# Minibinder design against KhpA

The target is the RNA-binding protein KhpA from Acidimicrobiia.

Target sequence: MSDAETTDPVVDEVVEDDAAAEGGEPAANAKSVLEYLVKQVVDDPEAVSVSTSEGRRGGIQLDVRVGEGDMGRVIGKRGRIAQSIRTVVRAAAVKDDTTVDIEFVD

Starting binder: QNEEFSSLEEVVEFLREWFEKFLDHFSEEDLDDEAKIVFKLLKTLNKLFPKNPEKNDEETIEAYIEAFVDLYEILIDIFEEKKEEKEKQ

Here is the predicted structure of the unmutated complex.
Amino acid sequence: MSDAETTDPVVDEVVEDDAAAEGGEPAANAKSVLEYLVKQVVDDPEAVSVSTSEGRRGGIQLDVRVGEGDMGRVIGKRGRIAQSIRTVVRAAAVKDDTTVDIEFVD
Amino acid sequence: QNEEFSSLEEVVEFLREWFEKFLDHFSEEDLDDEAKIVFKLLKTLNKLFPKNPEKNDEETIEAYIEAFVDLYEILIDIFEEKKEEKEKQ
Repeated sequence: MSDAETTDPVVDEVVEDDAAAEGGEPAANAKSVLEYLVKQVVDDPEAVSVSTSEGRRGGIQLDVRVGEGDMGRVIGKRGRIAQSIRTVVRAAAVKDDTTVDIEFVD
Repeated sequence: QNEEFSSLEEVVEFLREWFEKFLDHFSEEDLDDEAKIVFKLLKTLNKLFPKNPEKNDEETIEAYIEAFVDLYEILIDIFEEKKEEKEKQ
């Protein structure tokens, strides 16, 4: 029985053997909120994407990408739009019982 | 049963209603594009804490209040910056 490697794109669809610990989406609420907020701010909502990666201390990092010309709108003067977005998403993350960091990827 | 449940939800409901009246007070017609964005984010925050949050503990309520205060301060900064620009003219 050669079950050497399961090259699953993983977790999105897979068994929940370890789901209680991993497959769960501990930041799913925060990710949804973040995506929604950014789409309300930009000119091209279809170019918006949010991806999850490893954060500090085992938390979650959310990476935000936007279309051409939209990064300035998302950051805002002196960064205050980005700060506002972080503030709302962090409040939403409290219900997720997790720590999230938001990175606007240039 | 009524006591525990209504205390927390009443606080959230009060803040949500106060916030909606606050938004009406500032009239969106006087807002530039950046202020309109912050207003939209504040409205979204209010939707995240709906009238009937099923189970909002104190930690969740505190996070909502902190977020509201932070956004409100940003909005005030935008208003003050805009007033200063008009006075320079």

All structures and effects described here are computational predictions, and none has been confirmed by experiment.

## 1. K40→M/K51→E/D77→E

Binder K40, on helix 2, lies against target Q40 and hydrogen-bonds to its backbone. Loop residue K51 has no lasting contact, and D77, on helix 3, grazes target R80.

The binder ends up with better predicted binding, and this becomes the working design. M40 gives up the hydrogen bond but packs against target L37 as well as Q40, while binder L41 gains target V88. E51 and E77 add no contacts. Better nonpolar packing may explain the gain, though no substitution is tested alone.

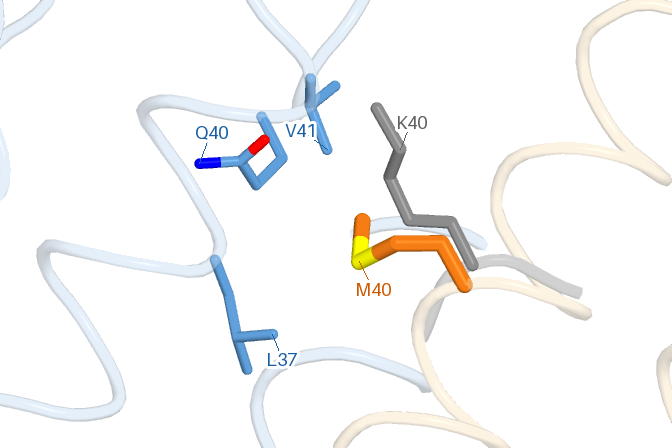
K40→M near target L37, Q40 and V41, with the old side chain gray, the new one orange and target residues blue. Each close-up shows one of several predicted models, with close polar atoms joined by dashes; a bond that most other predictions lack is treated as absent in the text.

## 2. E34→Y/N56→D/I78→V

Binder E34, on helix 2, forms a salt bridge with target R80, hydrogen-bonds to the K77 backbone and touches I81. Binder N56, in a loop, brushes target K95, and I78, on helix 3, rests on target R80.

Once these substitutions are made, the binder is expected to grip far more loosely than the working design. No reliable pose emerges. Replacing an acid with a bulky ring beside basic residues could be responsible, but there are no contacts to confirm it.

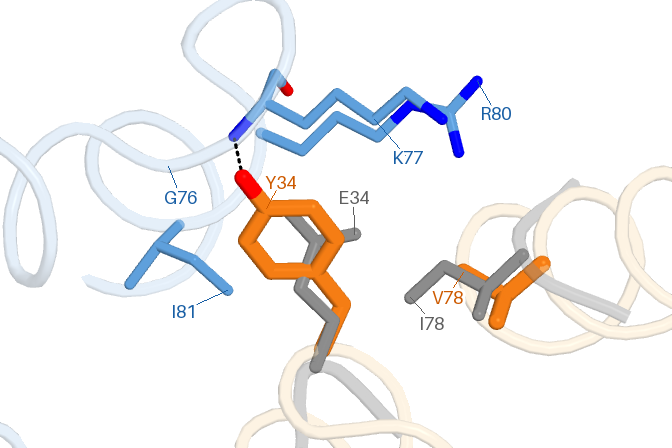
E34→Y and I78→V near target K77, R80 and I81.

## 3. E34→N/E77→K/E85→R

Binder E34 pairs with target R80. On helix 3, E77 grazes the same arginine and E85 forms a salt bridge with target K77.

With these applied, predicted binding is reduced. N34 keeps only the contact with target I81, the new lysine still grazes target R80, and R85 puts positive charge near target K77. Removing acids and adding bases probably suits this positive patch poorly.

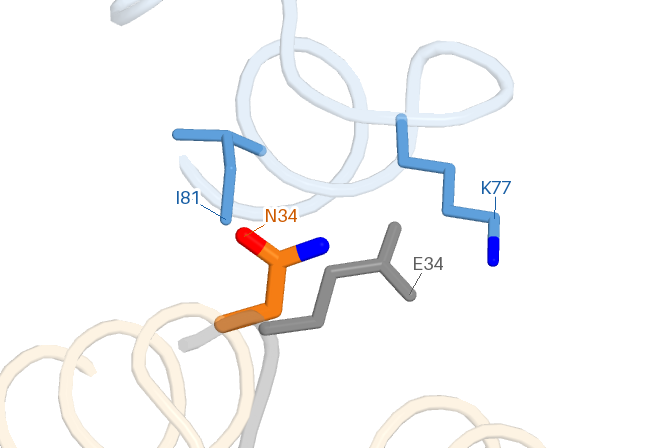
E34→N near target K77 and I81, with the old binder laid onto the new pose.

## 4. I37→M/F49→E/I78→Q

On binder helix 2, I37 packs against target V41 and I81, and F49 lightly touches target A91. Binder I78 leans on target R80.

As a result of the substitutions, much predicted affinity is lost. The complex has no dependable pose, so the cause is uncertain. Making two hydrophobic positions polar may disturb the interface or the binder's own packing.

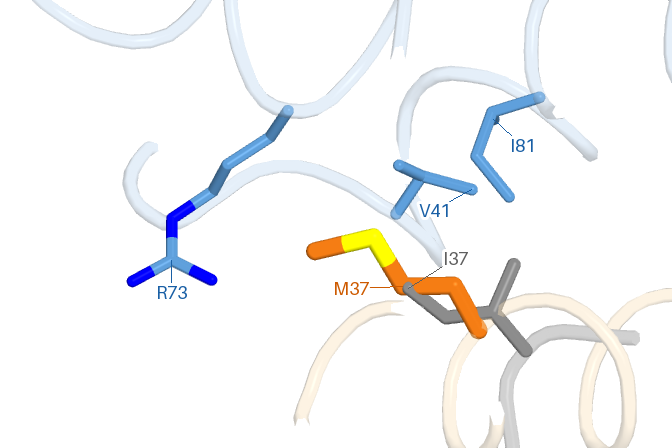
I37→M near target V41, R73 and I81.

## 5. V38→T/D70→E/E81→I

Binder V38, on helix 2, skims target I81 and S84. On helix 3, D70 just reaches target T87, and E81 forms salt bridges with target R78 and R80.

The prediction is weakened binding relative to the working design. E70 packs against and hydrogen-bonds to target T87, but the new isoleucine only grazes the arginines, and T38 only skims target I81. The lost charge pairing likely outweighs the new hydrogen bond.

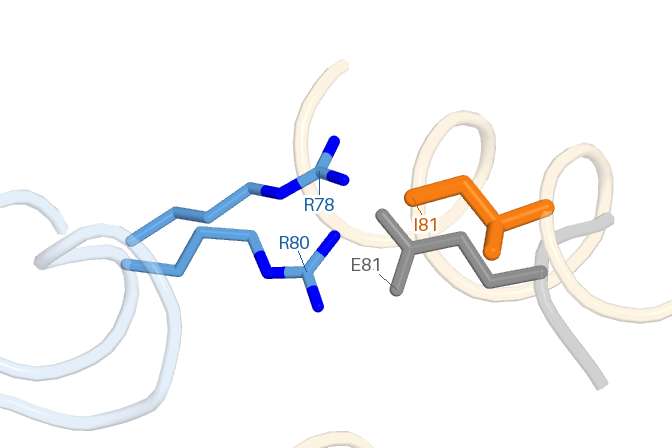
E81→I near target R78 and R80.

## 6. E34→R/L48→N/P50→G

Binder E34 pairs with target R80. At the far end of helix 2, L48 packs against target V33 and P50 brushes target K95.

In the model, the binder ends up binding about as well as before, and the working design stays. R34 brings like charge close to target K77 and R80. However, N48 touches target A92, binder L45 gains target V88, and the backbones of binder N48, F49 and E51 hydrogen-bond to target K95, which G50 only brushes. Removing proline may let the helix end adjust, offsetting the repulsion.

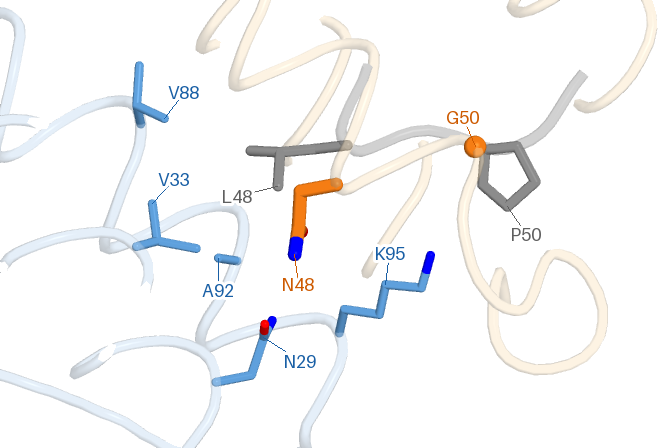
L48→N and P50→G near target V33, A92 and K95.

## 7. E34→D/P50→M/D70→E

Binder E34 contacts target K77, R80 and I81. Binder P50 and D70 make only glancing contact with target K95 and T87, respectively.

Once these are made, the binder is predicted to grip more tightly, and this becomes the working design. D34 loses the hydrogen bond to target K77 but keeps R80 and I81. The longer E70 hydrogen-bonds to target Q83 and T87. Binder L45 gains target V88, while binder I74 loses target S84.

M50 has no lasting contact, yet the backbones of binder F49 and E51 again bond to target K95, suggesting that losing proline matters more than what replaces it. Unlike design 6, this one keeps an acid at 34, although the credit cannot be divided among the substitutions.

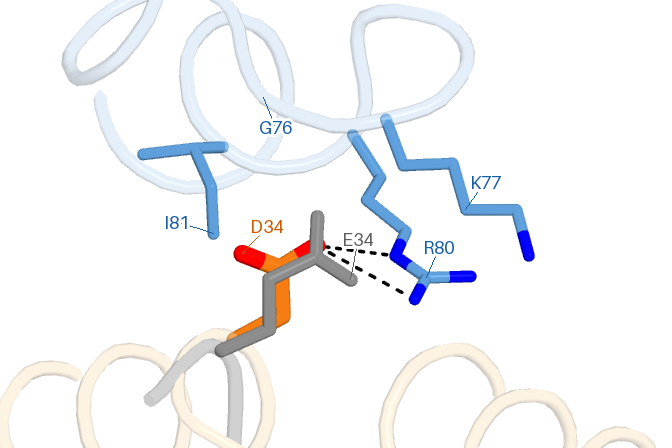
E34→D near target K77, R80 and I81.

## 8. N46→Y/L48→K/I78→V

Binder N46, on helix 2, has no steady partner. L48 packs against target V33 and bonds through its backbone to target K95, while binder I78 rests on target R80.

With these applied, modelled binding is reduced. Y46 makes no lasting contact, K48 lies against target Y36 instead, and V78 scarcely reaches target R80. Binder E77 takes over the R80 salt bridge from D34, and binder F49 loses its bond to target K95. Lysine may fit poorly between a nonpolar surface and another lysine.

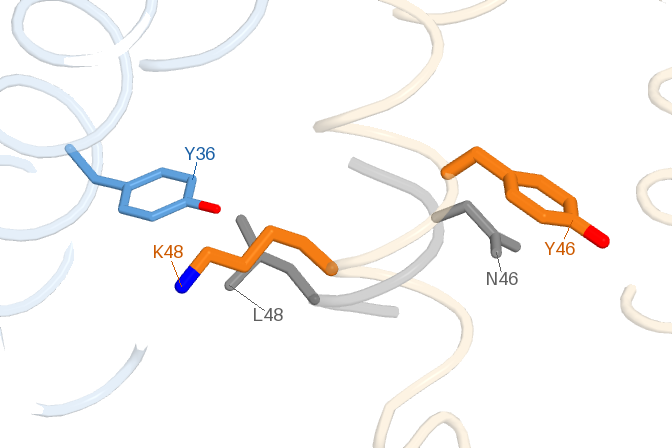
L48→K and N46→Y with target Y36, the old binder laid onto the new pose.

## 9. L45→V/E59→L/E81→D

Binder L45, on helix 2, packs against target V88, and E59, on helix 3, against target V94. Binder E81 pairs with target K77, R78 and R80.

As a result of the substitutions, predicted affinity is lost. V45 still meets target V88, but L59 only grazes target V94 and D81 loses target K77. Binder L41 loses target I85 and V88, and D34 loses its salt bridge. The shorter side chains may reseat the binder less favorably, despite new packing along helix 3.

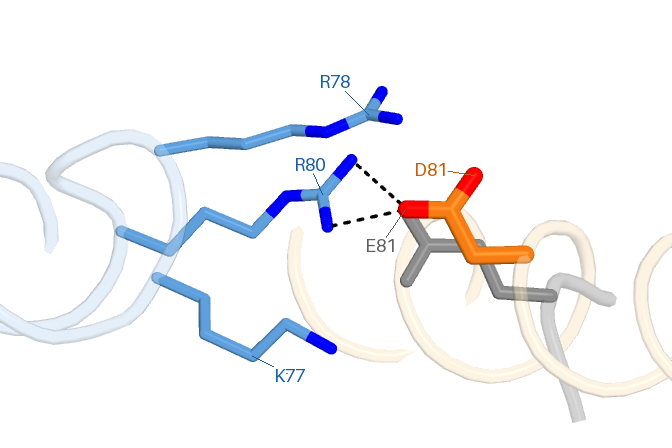
E81→D near target K77, R78 and R80.

## 10. L45→K/E59→I/A63→M

Binder L45 covers target V88, while E59 and A63, both on helix 3, meet target V94.

Predicted binding is greatly weakened relative to the working design. K45 stays against target V88, I59 hardly touches target V94, and M63 reaches both A91 and V94. Binder E70 loses its bond to target Q83. Placing a charge on a nonpolar surface is a plausible cause, and the larger methionine may add crowding.

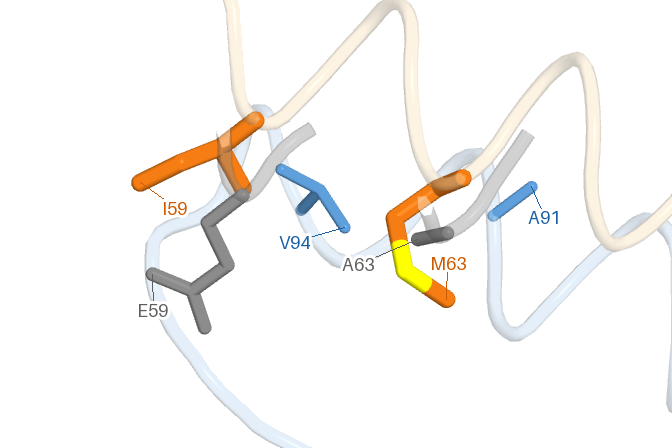
A63→M and E59→I near target A91 and V94.

## 11. F26→L/I76→M/I78→V

Binder F26, in a loop, and I76, on helix 3, have no steady target contact. Binder I78 packs against target R80.

The binder ends up with about the same predicted binding, and the working design stays. L26 and M76 remain off the interface, V78 keeps target R80, and binder D34 gains a salt bridge with target R73. Valine seems tolerable at 78, making it a less likely cause of the losses in designs 2 and 8.

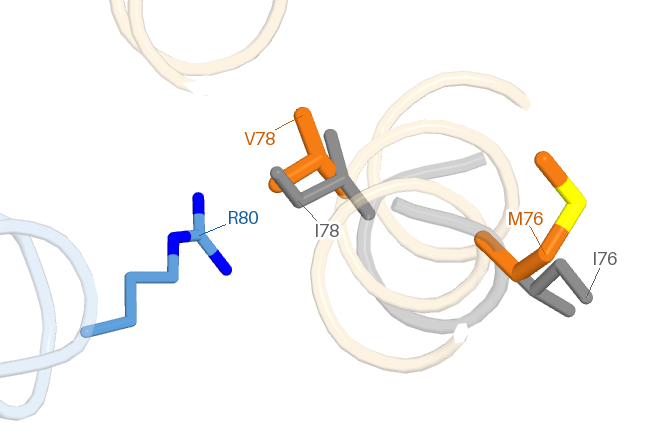
I78→V and I76→M with target R80.

## 12. D34→L/N52→Q/I74→L

Binder D34 pairs with target R80 and touches I81. Binder N52, in a loop, grazes target K95, and I74, on helix 3, packs against target R80.

Once these are made, the binder is expected to grip more loosely than the working design. L74 keeps target R80, but L34 and Q52 have no lasting contacts, and the pose shifts. Binder D30 and D33 engage target K77, while binder I37 loses target V41 and binder L41 loses target L37 and S84. That lost central packing may account for the decline.

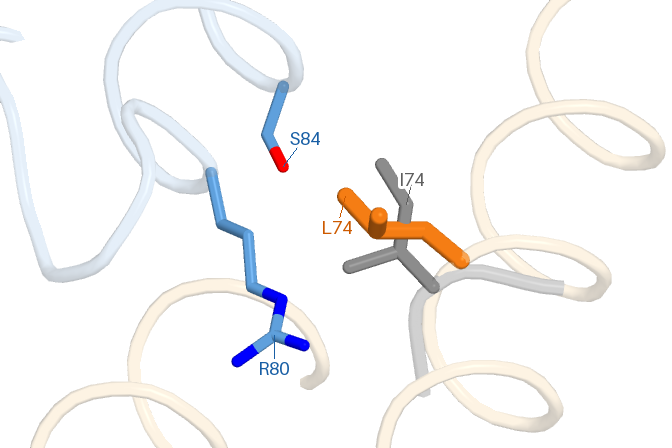
I74→L near target R80 and S84.

## 13. Y64→R/I74→Y/E77→Q

On binder helix 3, Y64 packs against target A91 and I74 against target R80. Binder E77 has no steady partner.

With these applied, predicted binding is sharply reduced. R64 barely reaches target A91. Y74 still lies against target R80 and Q77 hydrogen-bonds to it, but binder D34 loses its salt bridge. Binder L45 also loses target V88, and L48 its bond to target K95. Extra bulk at 74 and charge at 64 may unsettle both ends of the interface.

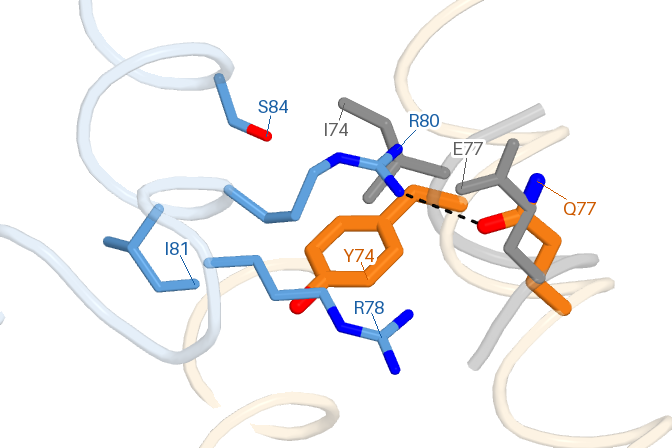
I74→Y and E77→Q near target R78, R80, I81 and S84.

## 14. L45→R/F49→L/N52→K

Binder L45 packs against target V88. The binder's F49 backbone hydrogen-bonds to target K95, which binder N52 brushes.

As a result of the substitutions, a large loss of affinity is predicted. R45 has no stable contact, and binder L41 also leaves target V88. The K52 backbone bonds to target K95, but binder L49 and E51 do not, and binder K55 loses its salt bridge with target D96. Together with design 10, this suggests that position 45 tolerates positive charge poorly.

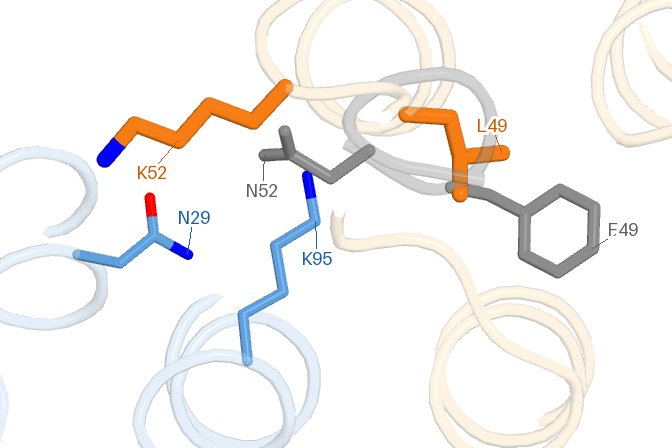
N52→K and F49→L near target N29 and K95.

## 15. E4→G/F49→L/K55→E

Binder E4, on helix 1, is off the interface. F49 bonds through its backbone to target K95, and binder loop residue K55 lies against that lysine while pairing with target D96.

The prediction is weakened binding relative to the working design. G4 and L49 have no lasting contacts. E55 pairs with target K95, but the backbone bonds from binder positions 48, 49 and 51 disappear. The new salt bridge and added helix 3 packing apparently do not compensate.

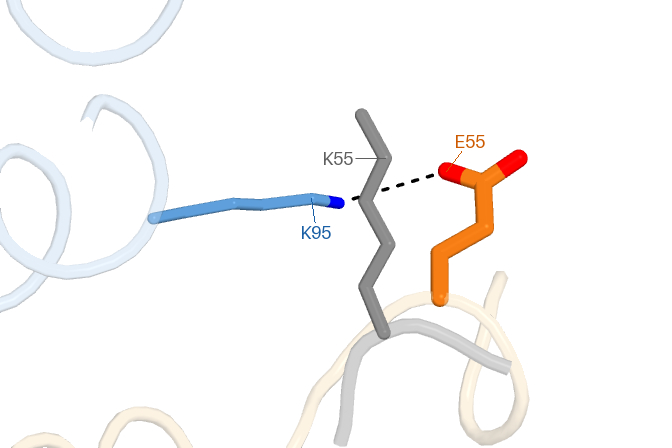
K55→E near target K95, with the old binder laid onto the new pose.

## 16. L41→F/F49→W/E59→I

Binder L41, in the middle of helix 2, packs against target L37, S84, I85 and V88. Binder F49 bonds to target K95, and E59 meets target V94.

The binder ends up with predicted binding about as good as before, and the working design stays. F41 gains target V41 and I81, but neither it nor binder L45 holds target V88. W49 keeps the backbone bond, so an aromatic residue may help position the helix end. I59 only grazes target V94, and binder E70 loses target Q83. Gains and losses seem to cancel.

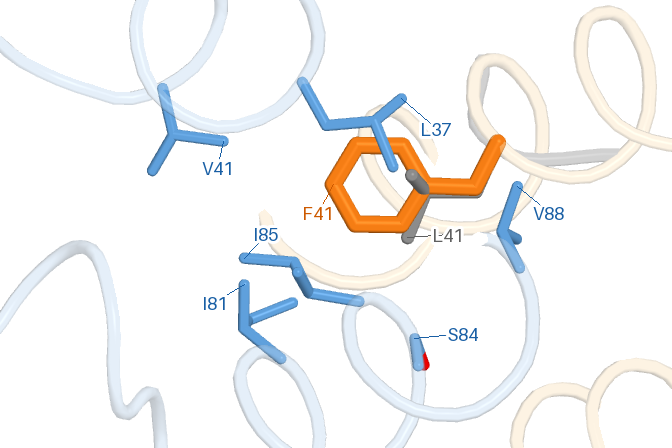
L41→F among target L37, V41, I81, S84, I85 and V88.

## What the predictions favor

Design 7 is the best overall, carrying K40→M/K51→E/D77→E and E34→D/P50→M/D70→E. It has a confidently modelled interface and better predicted binding than the starting binder.

Final binder: QNEEFSSLEEVVEFLREWFEKFLDHFSEEDLDDDAKIVFMLLKTLNKLFMENPEKNDEETIEAYIEAFVELYEILIEIFEEKKEEKEKQ

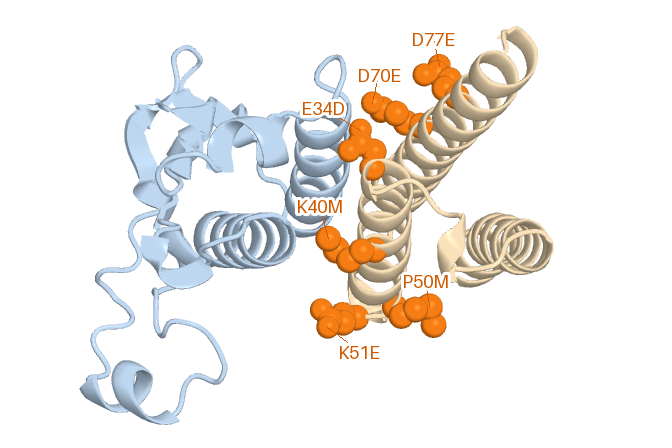
The final complex, with the target pale blue, the binder pale orange and side chains that differ from the start as orange spheres.

Because substitutions come in groups, each preference is an inference. The predictions favor hydrophobic binder residues at 37, 41, 45 and 48 against target V33, L37, V41, I81, I85 and V88, with methionine at 40 beside target Q40. On helix 3, binder A63 and Y64 cover target V94 and A91, L71 meets target S84 and T87, and glutamate at 70 reaches target Q83 and T87.

Target K77, R78 and R80 favor acids at binder 34, 81 and 85, backed by aliphatic side chains at 74 and 78, although gains elsewhere can apparently offset arginine at 34. Target K95 favors backbone hydrogen bonds from the end of helix 2, seen with an aromatic residue at 49 and no proline at 50. Binder K55 pairs with neighboring target D96.

The predictions argue against positive charge at binder 45, 48 or 64, tyrosine at 34 or 74, a nonaromatic residue at 49, and shortening or removing the acid at 81.